Biochemist: The target is an anti-sigma factor antagonist: MSPRYGTRFADTGATATLLRITTTTGSGAARIVHLNGQVDQDQRLRLESALERAVADRPPRLVVDLAGLGFCDSTGLNALLKTRIAARAAGLPLVLAAPTSQTRRLLEITGADEVFTIYDSVRAALADTAAHTE

The starting nanobody, numbered sequentially along its chain, is: QVQLQESGGGLVQAGGSLRLSCAASGSSYIIQEVGWYRQAPGKEREFVAGILNRRYTFYADSVKGRFTISRDNDTVYLQMNSLKPEDTAVYYCAADLKRRGRSGGEKTYWGQGTQVTVSS

Predicted complex (target, then binder):
């Protein structure tokens, strides 16, 4: 791995082939994982590790922000589904926010849109503290 | 109320096969998603395979091509072929259930586990 390869894992992914994953805290101490760029097989381990850490931290609520995710294939979907199973087993509410049309189409084709709660924006996700958790 | 029961574990030689079952009973819930997990002594429980809405399946890399998850009504199966000693673990199913006629309100349930031992 070149000396500059490390910056591609954590900080850039907006335009080219990289996935950038950042985490912020929203209202009610909700954890927001922002995905920017593209998810394919090359990004699998980074995505899975970030989501696994977010679940392990046991925030009161986990929001996965998909607004910046321009491309998502089955690799990304499978990571989300594995995370959903783990989050639900831990009693952690997990929701998706702002999927692009491409990502929404993938969710619909696979039937995953039936099992995720999906909001049009992160703001909407944070405002709805009474989501389908019970 | 819902109860999950795993079955089909046992002792098998390396290269052999086992078929695990996970059955849900005792309620009017609909199975939406089932995951199989496994836990070896001294290790954390790890994901093995999942099935969503009877049709979409996904697998951990370590079992892809050797294990197949499937579903028949309220029973979910894990067919395990080409077993290796590294597959030795207690296998658990976790099911995400939805009440009939409702959206939302799902709960995740775990079974008690079934031991799989693969000898060389």

Structural biologist: Every structure and binding outcome here comes from computed models of the complex, and none is measured.

Biochemist: The first round changes the binder's leucine 52 to tyrosine, aspartate 96 to asparagine and threonine 108 to arginine. What happens?

Structural biologist: It ranks far worse than the starting design, which remains the incumbent. Originally, Leu52 rests against target Leu81, Ala112 and Val115, Asp96 forms salt bridges with target Arg84 and Arg88, and Thr108 touches that same Arg88. The variant cannot be placed reliably. Removing an acid and adding a base near two arginines may be unfavorable, but the three effects are inseparable.

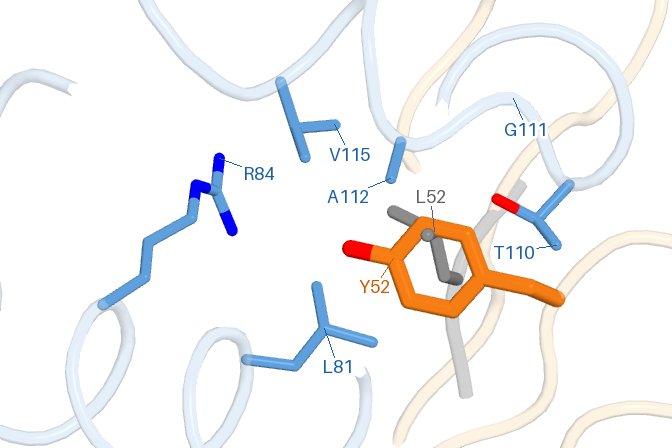
Leucine 52 to tyrosine, with the old side chain gray, the new one orange, and target residues including Leu81, Ala112 and Val115 blue. The close-ups each come from a single predicted structure, whose polar contacts are dashed; the text follows the consensus of the predictions, so the two can differ.

Biochemist: What about glutamate 33 to leucine, in CDR1?

Structural biologist: That is a better predicted binder and becomes the incumbent. Glu33 pairs with target Arg84 and touches Ile85, whereas Leu33 nestles among target Leu81, Ile85 and Val115. A nonpolar residue seems to suit this greasy patch, despite losing the salt bridge and binder Asn53's hydrogen bond to the target's Gly111 backbone.

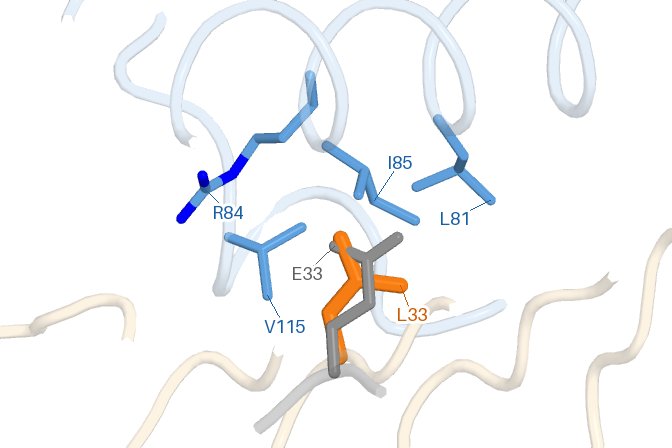
Glutamate 33 to leucine, beside target Leu81, Arg84, Ile85 and Val115.

Biochemist: And leucine 33 to phenylalanine with tyrosine 56 to leucine?

Structural biologist: The pair ranks far worse, with no dependable binding arrangement. In the incumbent, CDR2's Tyr56 lies across target Leu77, Asn78, Leu81 and Thr110 and hydrogen-bonds to Asn78. Leucine lacks both its ring and its hydroxyl, while phenylalanine may crowd the patch Leu33 occupies.

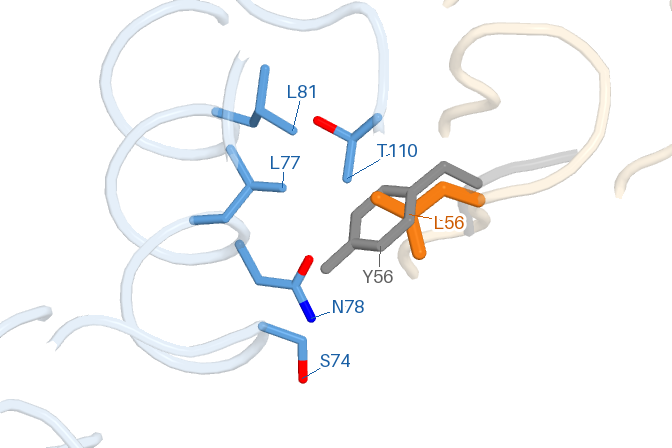
Tyrosine 56 to leucine, with target Leu77, Asn78, Leu81 and Thr110.

Biochemist: How do glycine 35 to lysine and aspartate 96 to threonine fare?

Structural biologist: They give a far poorer predicted binder, whose placement is uncertain. Gly35 in CDR1 only grazes target Ile85, so a long, charged lysine may fit badly there. Threonine also removes the CDR3 charge that pairs with target Arg84 and Arg88.

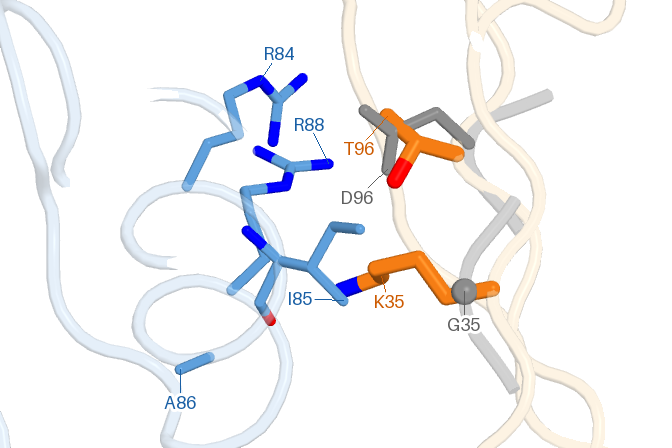
Glycine 35 to lysine and aspartate 96 to threonine, overlaid on the earlier design's pose near target Arg84, Ile85 and Arg88.

Biochemist: Next come leucine 33 to alanine and threonine 108 to aspartate.

Structural biologist: This design ranks far better, and both substitutions carry forward. Ala33 gives up leucine's packing and just brushes target Val115. In CDR3, Asp108 replaces threonine's hydrogen bond and packing against target Arg88 with a salt bridge. Elsewhere, binder Gln32 and Arg54 gain hydrogen bonds to the target backbone at Glu114 and Glu108, respectively, and binder Phe47 shifts from target Lys82 to Ile85. The charge pair may help, or alanine may let the loops settle differently; neither is tested alone.

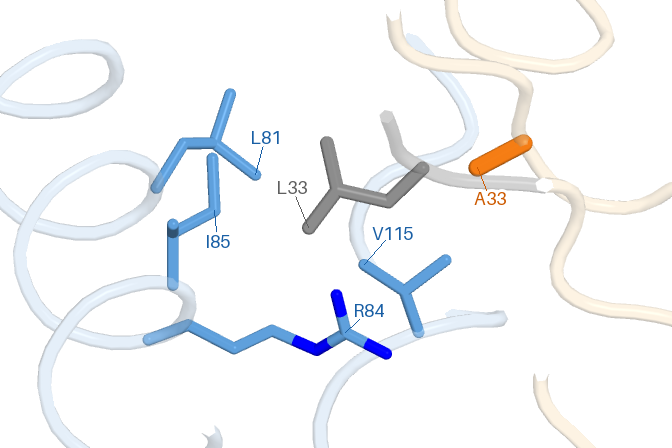
Leucine 33 to alanine, near target Leu81, Arg84, Ile85 and Val115.

Biochemist: What follows from leucine 52 to phenylalanine, tyrosine 56 to glutamine and aspartate 108 to asparagine?

Structural biologist: The result ranks far worse than the new incumbent and yields no trustworthy complex. It enlarges the residue against target Leu81, Ala112 and Val115, removes the ring beside target Leu77, and neutralizes the partner of target Arg88. Any of these could matter.

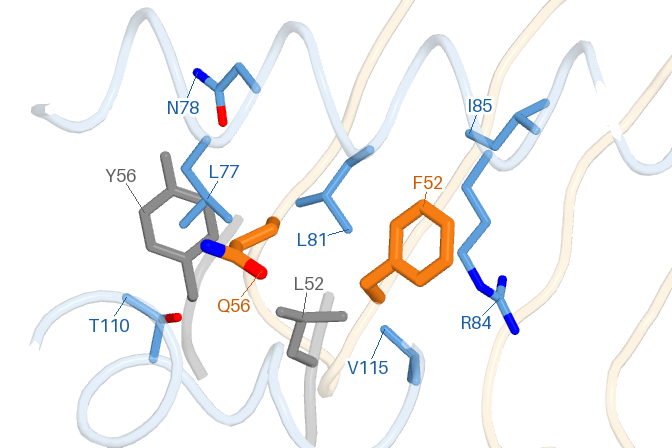
Leucine 52 to phenylalanine and tyrosine 56 to glutamine, with target Leu77, Asn78, Leu81 and Val115.

Biochemist: And leucine 52 to methionine alone?

Structural biologist: It is a far poorer predicted binder. Met52 keeps leucine's three target contacts and adds Thr110, but binder Gln32 and Asn53 both lose their hydrogen bonds to target Glu114. My inference is that the longer side chain nudges the neighboring loops out of position, so an extra contact comes at a net cost.

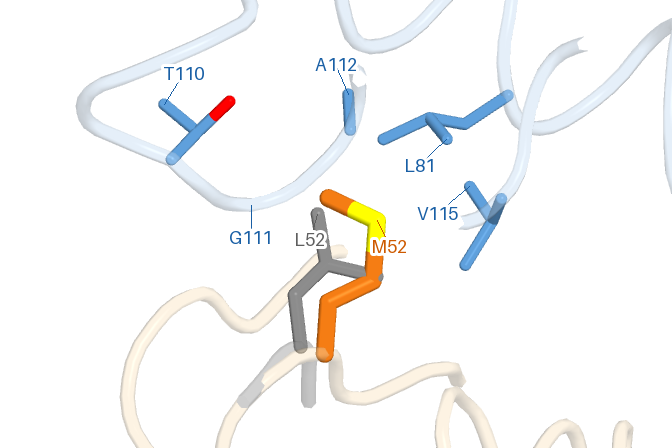
Leucine 52 to methionine, among target Leu81, Thr110, Ala112 and Val115.

Biochemist: How about tyrosine 56 to phenylalanine with aspartate 108 to serine?

Structural biologist: That ranks far worse, and the model finds no convincing way to dock it. Phenylalanine lacks the hydroxyl available for bonding to target Asn78, and serine cannot form the salt bridge with target Arg88. Which loss matters more is unclear.

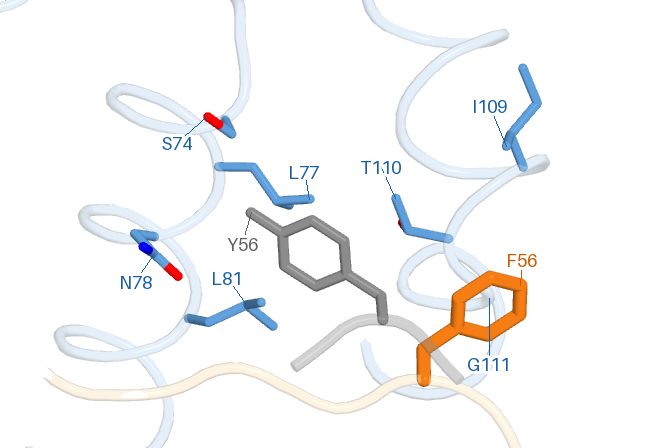
Tyrosine 56 to phenylalanine, beside target Leu77, Asn78, Leu81 and Thr110.

Biochemist: At the same positions, what do tyrosine 56 to arginine and aspartate 108 to lysine do?

Structural biologist: They make a far poorer predicted binder, again without a reliable placement. Arginine would bring charge onto the largely nonpolar surface tyrosine covers, and lysine would face target Arg88 with a like charge, plausibly turning attraction into repulsion.

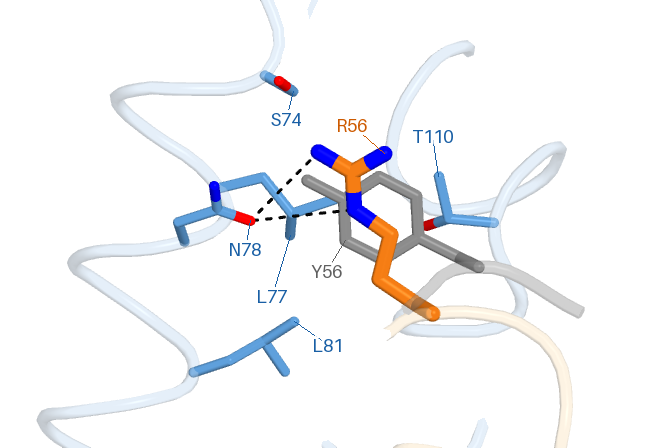
Tyrosine 56 to arginine, near target Leu77, Asn78 and Leu81.

Biochemist: The next round changes phenylalanine 58 to methionine, in CDR2.

Structural biologist: It ranks worse. Phe58 covers target Leu81 and Ile85, while Met58 touches Leu81 and Lys82. Binder Leu52 also loses contact with target Leu81, and the backbone of binder Tyr59 loses its hydrogen bond to target Lys82. The rigid ring probably seats this stretch against the helix better than a flexible chain does.

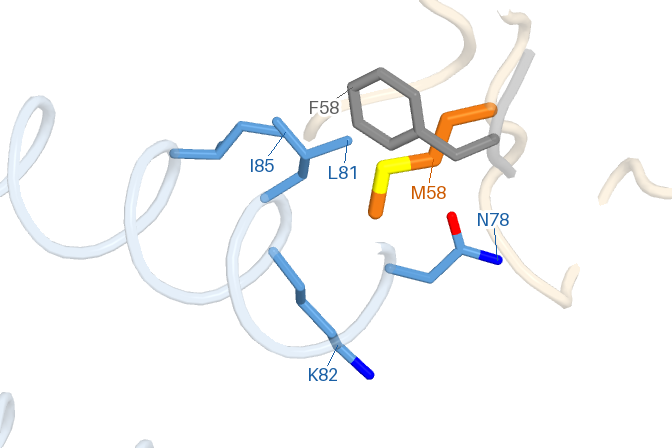
Phenylalanine 58 to methionine, with target Asn78, Leu81, Lys82 and Ile85.

Biochemist: What of alanine 33 to glutamate, arginine 54 to glutamine and aspartate 108 to glutamine?

Structural biologist: Together they rank far worse. Arg54 in CDR2 bonds to the target's Glu108 backbone, lies along Thr110 and Gly111, and pairs with Asp113; Gln54 holds no lasting contact. Gln108 touches target Arg88 and bonds to the Ala89 backbone, but forfeits the salt bridge. Glu33 regains its bridge to target Arg84, which does not rescue the combination.

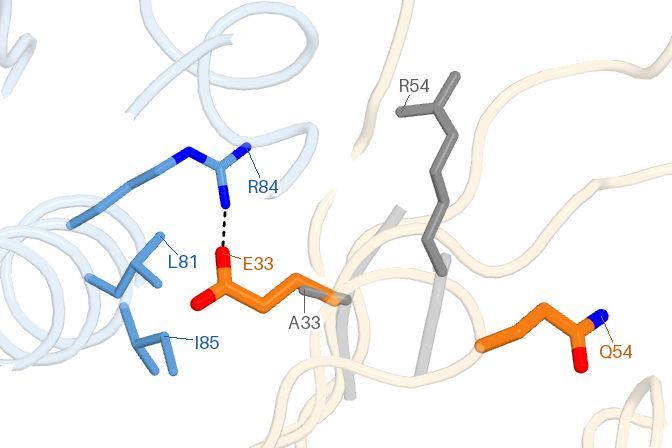
Arginine 54 to glutamine and alanine 33 to glutamate, with the old binder overlaid on the new pose and target Leu81, Arg84 and Ile85 drawn.

Biochemist: And glutamine 32 to lysine, arginine 54 to glutamate and tyrosine 56 to phenylalanine?

Structural biologist: This is a far poorer predicted binder. Lys32 touches target Glu114 without glutamine's backbone hydrogen bond, and binder Asn53 loses its bond to that glutamate too. Glu54 drops arginine's contacts, perhaps repelled by the nearby target acids. Phe56 still lies against target Leu77, Leu81 and Thr110 but no longer bonds to Asn78. Several polar links vanish at once, so no single substitution takes the blame.

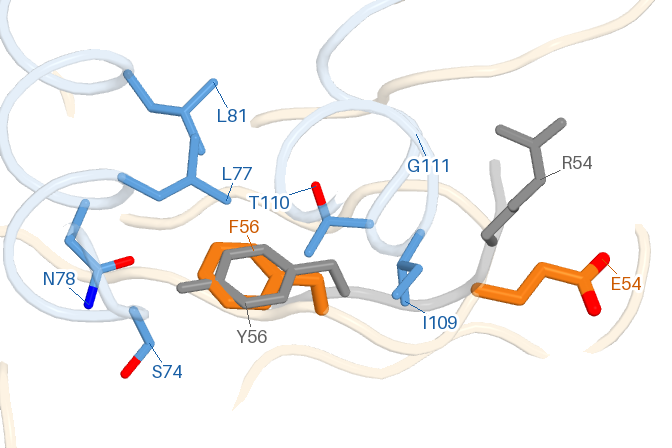
Tyrosine 56 to phenylalanine and arginine 54 to glutamate, near target Leu77, Asn78, Thr110 and Gly111.

Biochemist: What happens with alanine 33 to isoleucine and leucine 52 to arginine?

Structural biologist: The variant ranks far worse, and its position on the target is unresolved. Arginine would put a long, charged group where leucine meets target Leu81, Ala112 and Val115. That looks costly, although isoleucine's added bulk near Val115 could contribute.

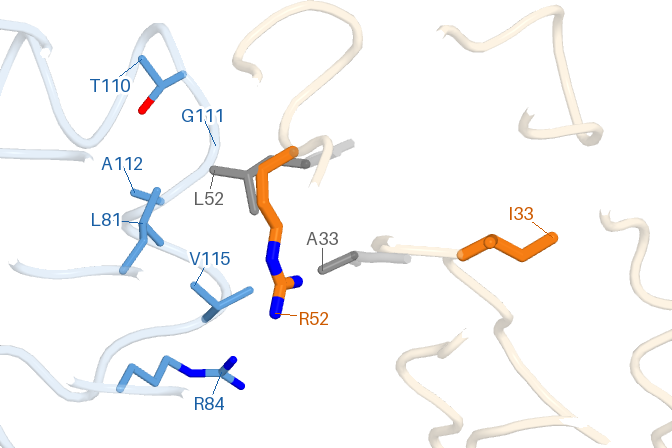
Leucine 52 to arginine and alanine 33 to isoleucine, overlaid on the earlier design's pose beside target Leu81, Ala112 and Val115.

Biochemist: And arginine 54 to phenylalanine by itself?

Structural biologist: That single substitution gives a far poorer predicted binder, with no credible docked structure. A phenyl ring can neither donate a hydrogen bond to the target's Glu108 backbone nor pair with its Asp113. With the glutamine and glutamate variants, this suggests the site prefers a long, positive side chain.

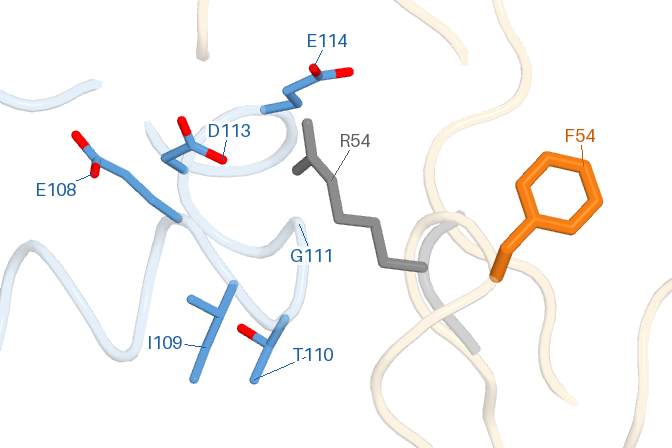
Arginine 54 to phenylalanine, with target Glu108, Thr110, Gly111 and Asp113.

Biochemist: How do asparagine 53 to histidine and aspartate 108 to lysine turn out?

Structural biologist: They rank far worse, leaving the complex too uncertain to read contacts from. Histidine may not reproduce Asn53's hydrogen bond to target Glu114, and lysine again reverses the charge facing target Arg88.

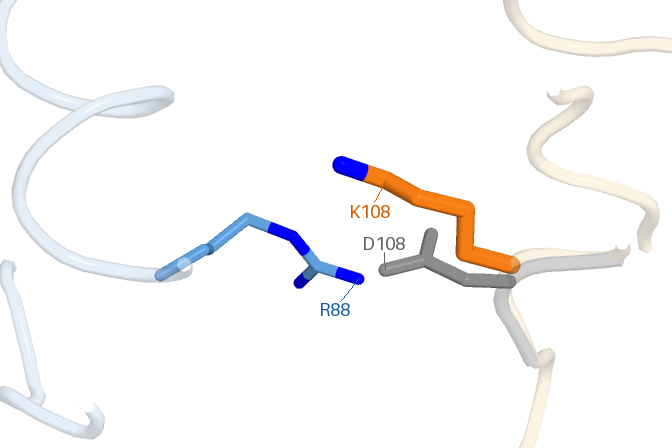
Aspartate 108 to lysine, overlaid on the earlier design's pose next to target Arg88.

Biochemist: What about glutamine 32 to leucine, asparagine 53 to serine and arginine 54 to lysine?

Structural biologist: This is a better predicted binder and takes over as incumbent. Leu32 leans on target Glu114 instead of bonding to its backbone, while Ser53 preserves asparagine's hydrogen bond to that residue. Lys54 keeps the bond to the target's Glu108 backbone and the contacts with Thr110 and Gly111, but not the Asp113 salt bridge, which thus appears dispensable. Binder Leu52 also loses touch with target Val115. The contacts do not explain the gain.

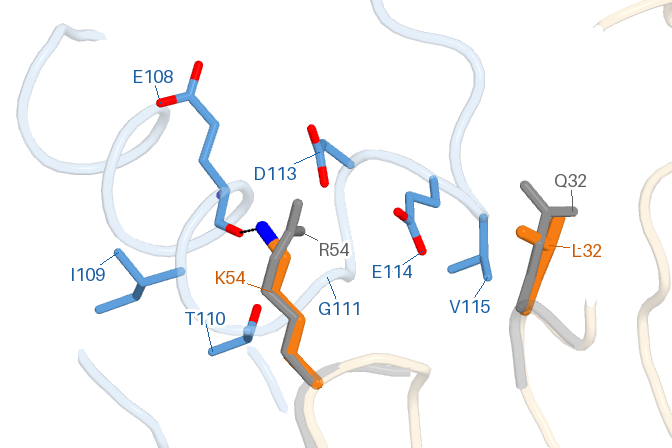
Arginine 54 to lysine and glutamine 32 to leucine, beside target Glu108, Gly111, Asp113 and Glu114.

Biochemist: And serine 53 to tyrosine?

Structural biologist: It ranks about the same, so the incumbent keeps serine. Tyr53 loses the hydrogen bond to target Glu114 and makes no persistent contact in its place, suggesting that this bond matters little in this background.

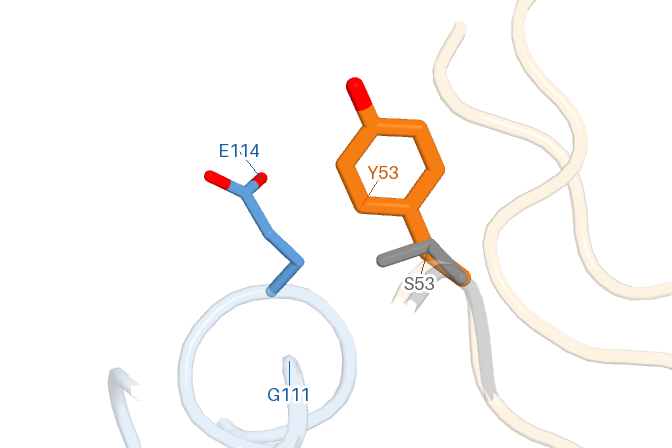
Serine 53 to tyrosine, with target Gly111 and Glu114.

Biochemist: Which design comes out best overall?

Structural biologist: The one carrying glutamine 32 to leucine, glutamate 33 to alanine, asparagine 53 to serine, arginine 54 to lysine and threonine 108 to aspartate. It ranks far better than the start, and its interface is confidently predicted. Its sequence is: QVQLQESGGGLVQAGGSLRLSCAASGSSYIILAVGWYRQAPGKEREFVAGILSKRYTFYADSVKGRFTISRDNDTVYLQMNSLKPEDTAVYYCAADLKRRGRSGGEKDYWGQGTQVTVSS

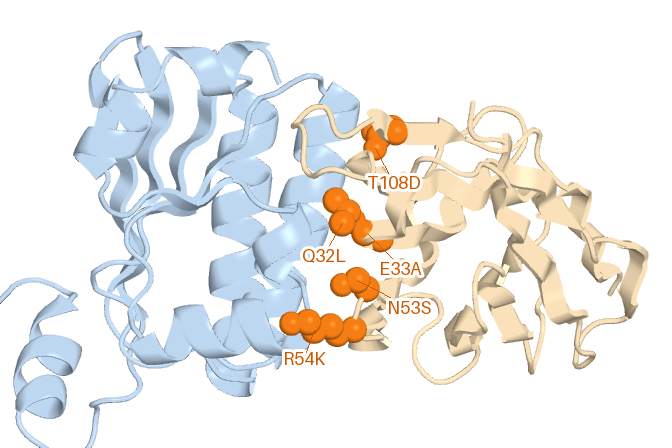
The whole final complex, with the target pale blue, the binder pale orange and side chains that differ from the start as orange spheres.

Biochemist: So what does this target want from a binder?

Structural biologist: The predictions favor a nonpolar center over target Leu81 and Ile85, supplied by binder Leu52, Tyr56 and Phe58 and supported by framework Tyr37 and Phe47. Shape seems to matter, since methionine falls short at both 52 and 58. Around that center they favor matched charges: binder Asp96 and Asp108 facing the target's Arg84 and Arg88 patch, and lysine or arginine at 54 reaching the target's Glu108 backbone. Binder Asp61 pairs with target Arg44 and Lys82, though it is never varied. Position 33 does well with alanine or leucine, and 53 appears tolerant.

They disfavor larger or charged residues at binder position 52, phenylalanine or an acid at 54, positive charge at 35 or 108, and replacing Tyr56 or Asp96. Much of that list rests on combined substitutions, so the firmest preferences are those isolated at 33, 52, 54 and 58.